# Mutating a minibinder against an HxlR-type helix-turn-helix protein

The target is an HTH hxlR-type domain-containing protein from Bacillales, a member of a family of bacterial DNA-binding regulators.

Target sequence: MTHKKYHNPTEATLERIGGKWKTAILCLLAEQGAMRNGEILRTLSPVTQKMLTQQLKELEADGLILRTVFPEVPPKVVYELTDSGRSIRMVLDPLCEWGKRFVNTVNRDTRTGIE

The starting binder has 70 residues: SDEPLSEKDAKQALSLLESMAKDAAKEPKDPINRELLELLEVLAERVKAHGHEPERAERLARRIRRVLAQ

Backbone model:
């Protein structure tokens, strides 16, 4: 009787995905448009809020995303690609394709055939 | 607006590629990081071919190749 069972290999991959969250974030914003922090966090689970905040700051500093505060109650903070982030598709599209494979592996975006 | 990579966009593309290469180089023997570095080298060559910032793009590609040779 075998005692080894199937396992989800994504835990080890998630720990090594650190710098790759930039790819996942950019790909997500390219596909979905403007998104709130909470939407990004839920979509890229299991990214932590701390890691997401750090990656968003770096992408903003690089001029690739724009952070907008909408004057609502409570205020909404929204992220989207800048004009430069959108226009560098020749670089962004291959990165998104690569990143989707890894994000889909660890993301809740599994296709289980639910109908 | 939608075809040629402007000088500003080439600079922004290289900034992204440089940042990602720096992160991947922190664990240069990780197979996932090596796969990403190979892609980043290809993308640096594409930016170089567009003619804006060609020396910066070449330096990035050379740095990536050095890391991959480890």
């Amino acid at each position: 009787m075998t005692h080894k069972k199937y396992h989800n290999p994504t835990e080890a991959t998630l720990e090594r995905i650190g710098g790759k969250w930039k790819t996942a974030i950019l790909c997500l914003l390219a596909e979905q448009g403007a998104m709130r922090n909470g939407e990004i966090l839920r979509t890229l689970s299991p990214v932590t809020q701390k890691m997401l905040t750090q990656q968003l700051k770096e992408l903003e500093a690089d001029g690739l995303i724009l952070r907008t505060v909408f004057p609502e109650v409570p205020p909404k903070v929204v992220y989207e690609l800048t004009d430069s982030g959108r226009s560098i598709r020749m670089v962004l599209d291959p990165l998104c394709e690569w990143g989707k494979r890894f994000v889909n592996t660890v993301n809740r975006d599994t296709r289980t055939g639910i109908e | 607006s939608d075809e040629p990579l402007s000088e500003k966009d080439a600079k922004q593309a290289l900034s992204l590629l440089e940042s990602m290469a720096k992160d991947a180089a922190k664990e240069p023997k990780d197979p996932i990081n090596r796969e990403l570095l190979e892609l980043l080298e290809v993308l640096a060559e594409r930016v170089k071919a567009h003619g804006h910032e060609p020396e910066r793009a070449e330096r990035l590609a050379r740095r990536i190749r050095r890391v991959l040779a480890q």

The site is mostly helical. It combines nonpolar target residues, including L26, L64, I88, M90, V91, P94, L95 and W98, with the basic R16, K20 and K22. The binder meets it mainly through its first two helices.

All structures here are predicted, and every binding outcome is computed from them rather than measured. Each mutant is made from the working design, the best binder so far, and compared with it.

## L to I at position 39

Computed against the working design, L to I at position 39 is negative for binding. On binder helix 2, both side chains lie against target P94, L95 and W98. Nearby packing shifts, however: binder L17 and L43 lose target V91, while binder L5 gains it. Isoleucine branches closer to the backbone, which may change how the helix settles. L39 stays.

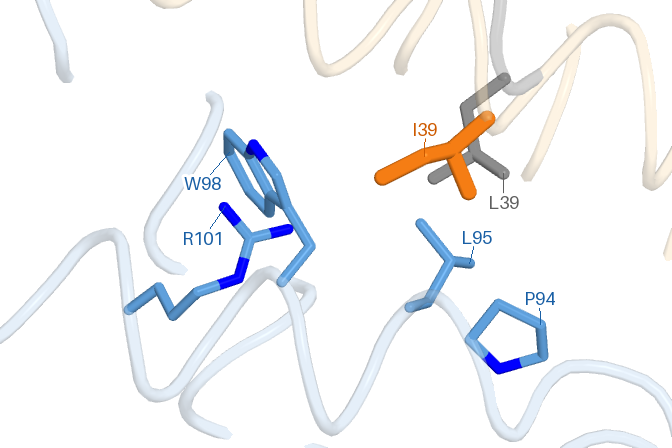
L to I at position 39, with the old side chain in gray, the new one in orange, and target P94, L95, W98 and R101 in blue. Here and below, any dashes link polar atoms that lie close in one sampled model; the description keeps to bonds found in a majority of the models.

## L to R at position 43

Introduced into the binder, L to R at position 43 gives a predicted affinity that is severely compromised. The helix 2 leucine rests against target V91, P94 and L95. Arginine keeps P94 and hydrogen bonds to the backbone of target M90, but gives up V91 and L95. That bond probably cannot pay for placing a charge on a nonpolar patch. L43 is retained.

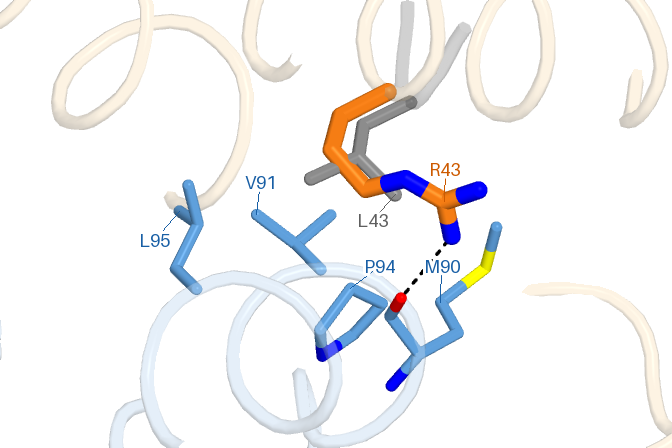
L to R at position 43, beside target M90, V91, P94 and L95.

## Q to A at position 12

The modelled effect of Q to A at position 12 on binding is favorable. On helix 1, glutamine only grazes target D62, G63, L64 and S84, whereas alanine sits against L64. A methyl group may suit this spot because it makes a nonpolar contact without confining a flexible polar chain. This mutant becomes the working design.

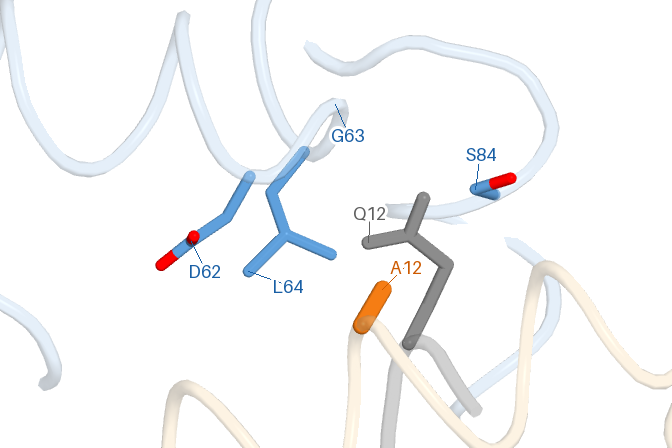
Q to A at position 12, with target D62, G63, L64 and S84.

## L to F at position 43

If the binder is given L to F at position 43, it is expected to bind the target far worse. Phenylalanine reaches target V91, P94 and L95 just as leucine does, although binder L39 loses P94. The contacts alone hardly explain so large a drop. The rigid ring may be too bulky, suggesting that this position selects for shape as well as hydrophobicity. Leucine stays.

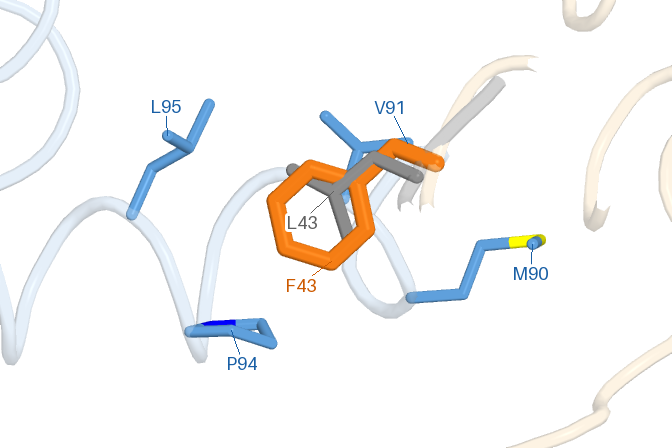
L to F at position 43, beside target M90, V91, P94 and L95.

## L to F at position 36

With L to F at position 36 in place, the binder is predicted to outperform the working design. Leucine on helix 2 contacts target K20 and W98. Phenylalanine keeps both and extends to target T23 and L95, while binder M20 gains contact with target K22. The broad ring appears to fill space that leucine leaves open. F36 joins A12 in the working design.

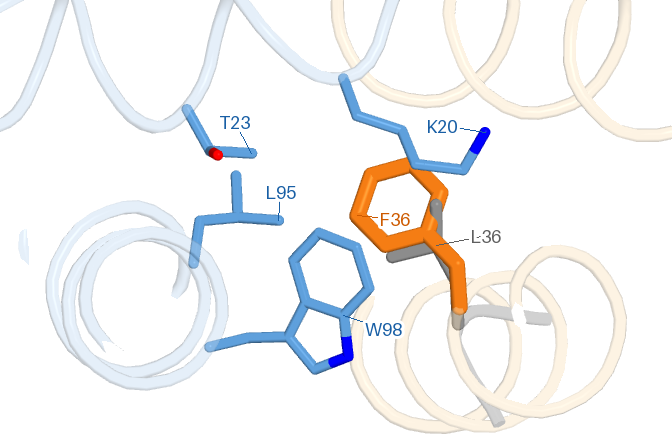
L to F at position 36, among target K20, T23, L95 and W98.

## L to Q at position 39

L to Q at position 39 renders the binder less potent in predicted binding. Leucine covers target P94, L95 and W98, but glutamine only brushes P94. Binder E35 also loses its hydrogen bond to target W98, and binder F36 loses target L95. Together with the isoleucine mutant, this suggests that both the shape and the nonpolar character of leucine matter. The mutation is dropped.

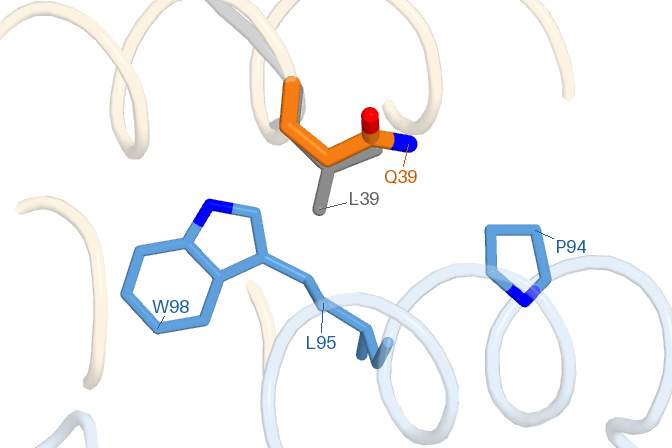
L to Q at position 39, with target P94, L95 and W98.

## I to V at position 32

The computed comparison for I to V at position 32 is flat for binding. Near the start of helix 2, either residue touches target K20, W98 and F102. Valine is one carbon smaller but reaches the same partners, so that carbon seems dispensable. The working design keeps I32.

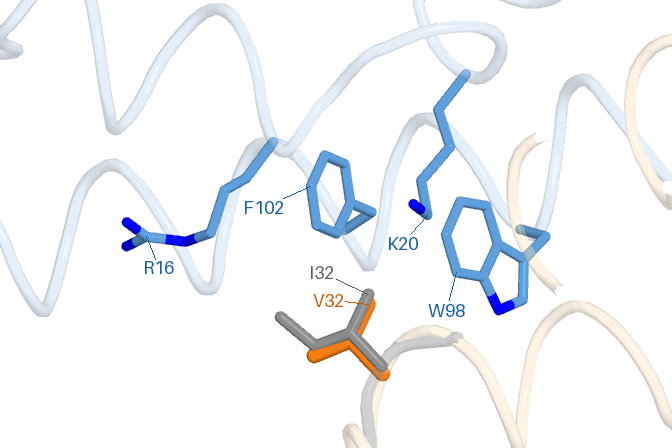
I to V at position 32, near target R16, K20, W98 and F102.

## E to R at position 38

Introducing E to R at position 38 leaves the predicted affinity essentially conserved. Neither side chain at this helix 2 position engages the target consistently, which probably explains why even a charge reversal makes little difference. E38 remains.

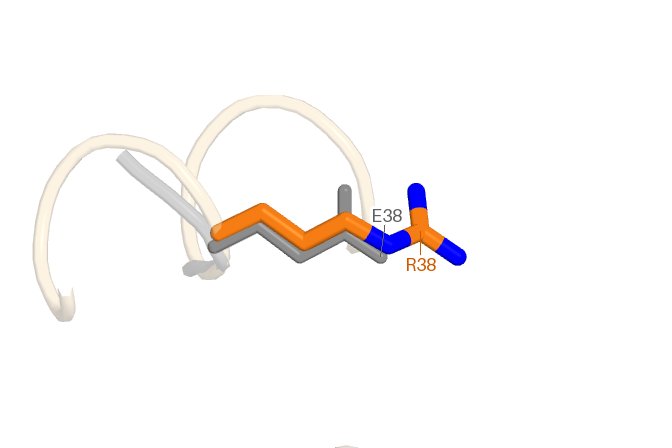
E to R at position 38, with no target residue close enough to draw.

## E to R at position 41

The effect of E to R at position 41 on computed binding is neutral. This helix 2 residue has no lasting partner on the target before or after mutation. Elsewhere, binder D23 gains a contact with target G19, without evident benefit. The mutation is not carried forward.

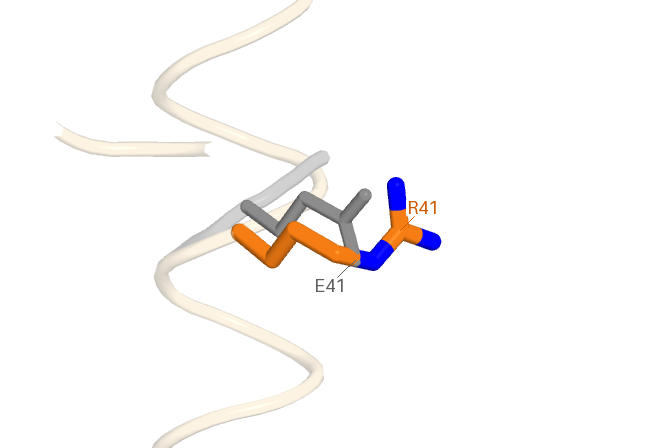
E to R at position 41, with no target residue within drawing range.

## P to A at position 54

Given P to A at position 54, the binder is expected to bind much as before. The position lies on helix 3, where neither residue maintains contact with the target. Replacing proline frees the backbone, and binder L5 loses target I88, but neither change appears to matter much. P54 stays.

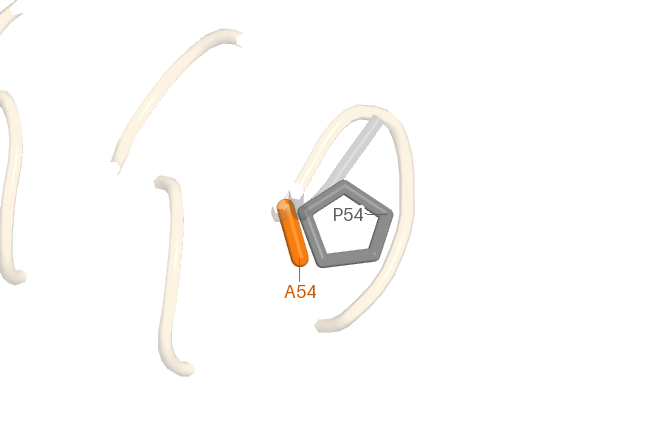
P to A at position 54, with no target residue near enough to show.

## I to M at position 32

With I to M at position 32, the binder roughly matches the working design in predicted binding. Flexible methionine preserves the contacts with target K20, W98 and F102, though the hydrogen bond from binder E35 to target W98 disappears. As valine also suggests, this spot seems to accept several nonpolar shapes. I32 is kept.

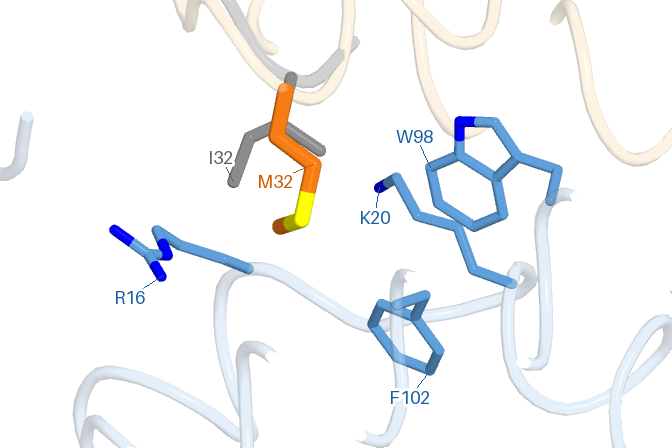
I to M at position 32, near target R16, K20, W98 and F102.

## S to E at position 19

S to E at position 19 makes the modelled binder neither clearly more nor less potent. Serine on helix 1 hydrogen bonds to target K22. Glutamate forms a salt bridge with that lysine, but also brings its negative charge close to target E58 and D62. Attraction and repulsion plausibly cancel, and S19 stays.

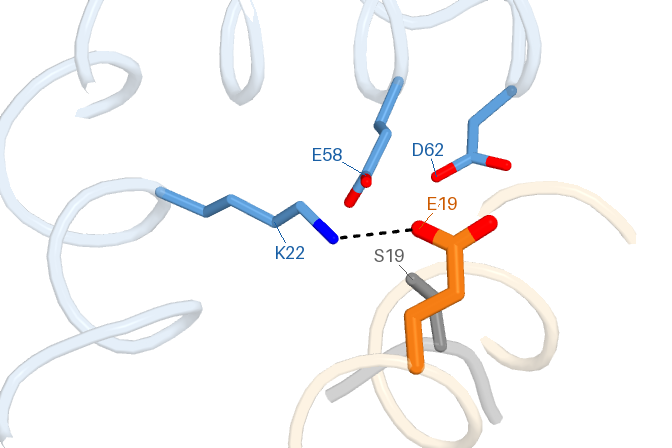
S to E at position 19, with target K22, E58 and D62.

## K to T at position 8

Computed against the working design, K to T at position 8 is flat for binding. Lysine and threonine both make only glancing contact with target S84 from helix 1, so the length and charge of lysine seem to contribute little. The working design is unchanged.

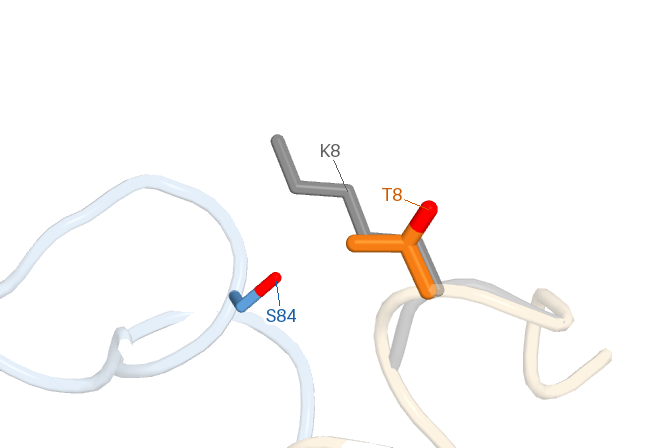
K to T at position 8, beside target S84.

## L to A at position 16

Introduced into helix 1, L to A at position 16 compromises the predicted affinity. In the working design, leucine spans target K22, L26 and L64, while alanine reaches only L64. Shortening the side chain probably leaves nonpolar surface uncovered, including the hydrocarbon stem of the target lysine. L16 is retained.

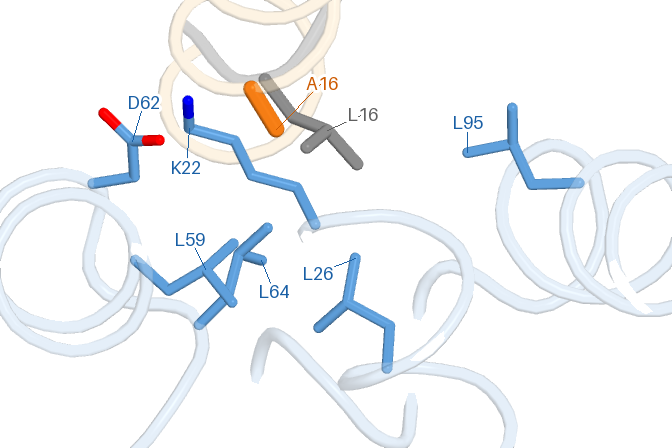
L to A at position 16, among target K22, L26, L59, D62, L64 and L95.

## F to D at position 36

The predicted effect of F to D at position 36 on binding is strongly detrimental. Aspartate forms a salt bridge with target K20 and a hydrogen bond with target W98, but the ring's packing against T23, L95 and W98 is gone. Binder I32 also loses target W98, and binder D9 loses its hydrogen bond to target S87. The new polar bonds probably cannot offset lost packing and the cost of removing water from a charge. F36 stays.

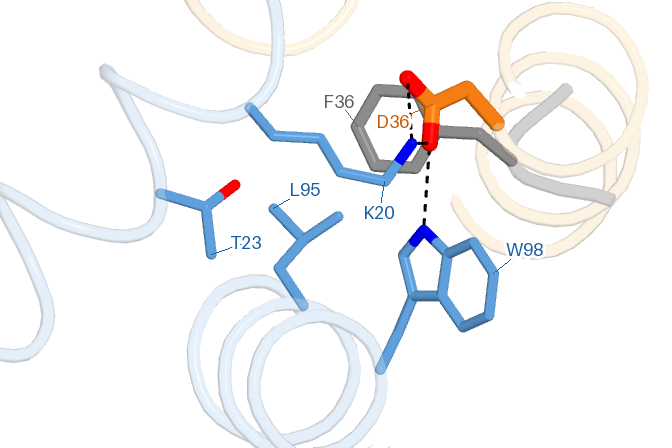
F to D at position 36, among target K20, T23, L95 and W98.

## L to I at position 5

If the binder receives L to I at position 5, it is expected to bind about as well as before. In the loop preceding helix 1, leucine leans on target I88 and M90, whereas isoleucine only skims target S87 and M90. The looser contact has no clear cost, suggesting a minor role for this residue. L5 remains.

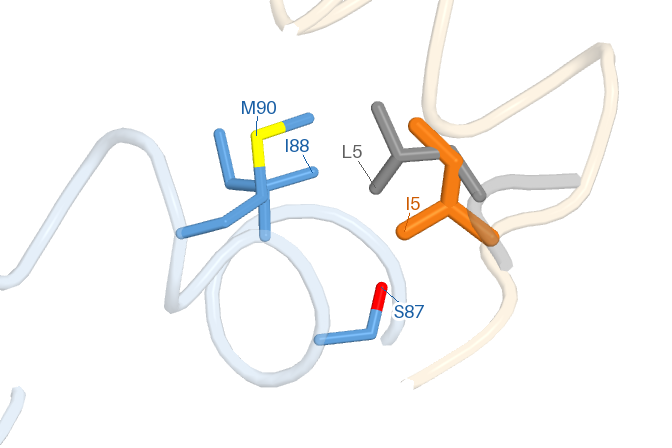
L to I at position 5, with target S87, I88 and M90.

## S to H at position 19

With S to H at position 19 in place, the binder is on a par with the working design in computed binding. Histidine trades serine's hydrogen bond to target K22 for one to target D62. With both charges nearby, different polar residues seem able to find comparable interactions. S19 is kept.

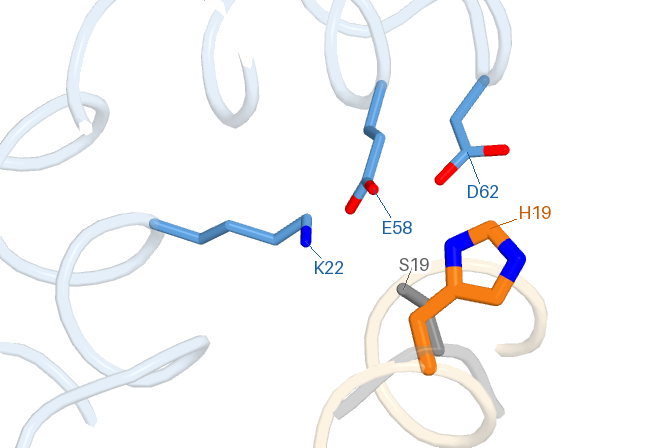
S to H at position 19, with target K22, E58 and D62.

## L to V at position 16

L to V at position 16 is predicted to render the binder less potent. Like alanine, valine holds on to target L64 but loses target K22 and L26. New contacts from binder M20 to target T23 and from binder D23 to target G19 apparently do not compensate. Both shorter residues point to a need for leucine's reach, and L16 stays.

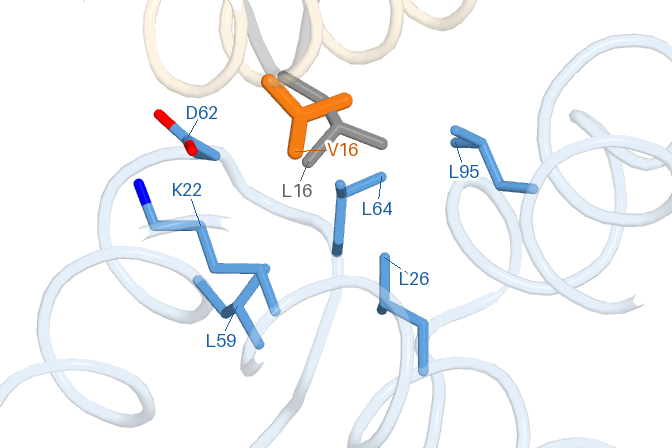
L to V at position 16, among target K22, L26, L59, D62, L64 and L95.

## H to I at position 50

The computed result for H to I at position 50 is flat for binding. Late in helix 2, either side chain lies against target M90, so this contact does not seem to require histidine's ring. Small shifts elsewhere, including binder F36 losing target T23, have no clear net effect. H50 remains.

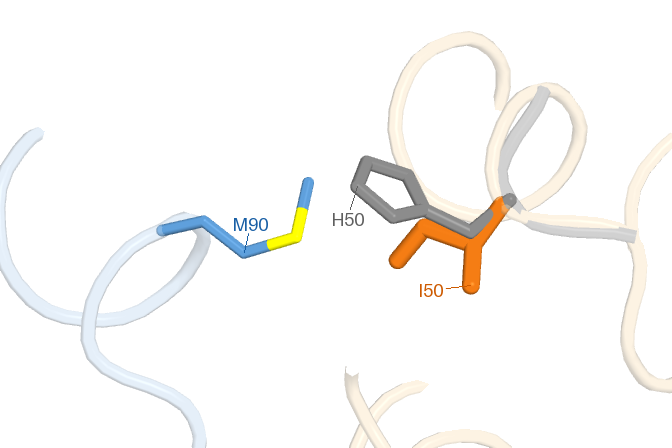
H to I at position 50, beside target M90.

## The resulting design

The best design overall carries Q to A at position 12 and L to F at position 36. It is predicted to bind better than the starting binder, and its interface is modelled with confidence.

Final sequence: SDEPLSEKDAKAALSLLESMAKDAAKEPKDPINREFLELLEVLAERVKAHGHEPERAERLARRIRRVLAQ

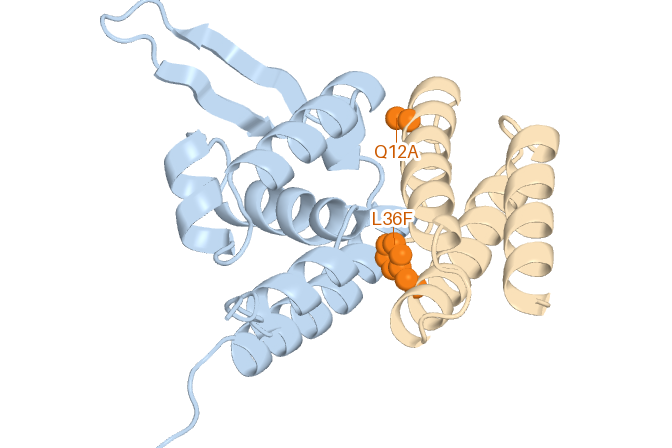
The whole final complex, with the target in pale blue, the binder in pale orange, and the mutated binder side chains A12 and F36 as orange spheres.

## What this target wants from a binder

The predictions favor a closely fitted nonpolar face on binder helix 2. Position 36 does best with an aromatic ring that reaches target K20, T23, L95 and W98. Positions 39 and 43 favor leucine over the alternatives tried against the patch around target P94 and L95, while position 32 accepts isoleucine, valine or methionine.

On helix 1, they favor a small alanine at position 12 beside target L64, and a leucine at position 16 long enough to reach target K22 and L26. Position 19 tolerates serine, glutamate or histidine. Polar links surround this core in the model, joining binder D9 to target S84 and S87, binder D30 to target R16, and binder N33 to target K20, although no mutant tests them directly. The mutations tried at binder positions 5, 8, 38, 41, 50 and 54 make little predicted difference.

The changes to avoid, according to the predictions, are shortening position 16, altering the branching or polarity of position 39, and above all placing aspartate at position 36 or either arginine or phenylalanine at position 43. At the center of this site, they favor nonpolar side chains of suitable size and shape over charged ones, even when the charge brings a new hydrogen bond or salt bridge.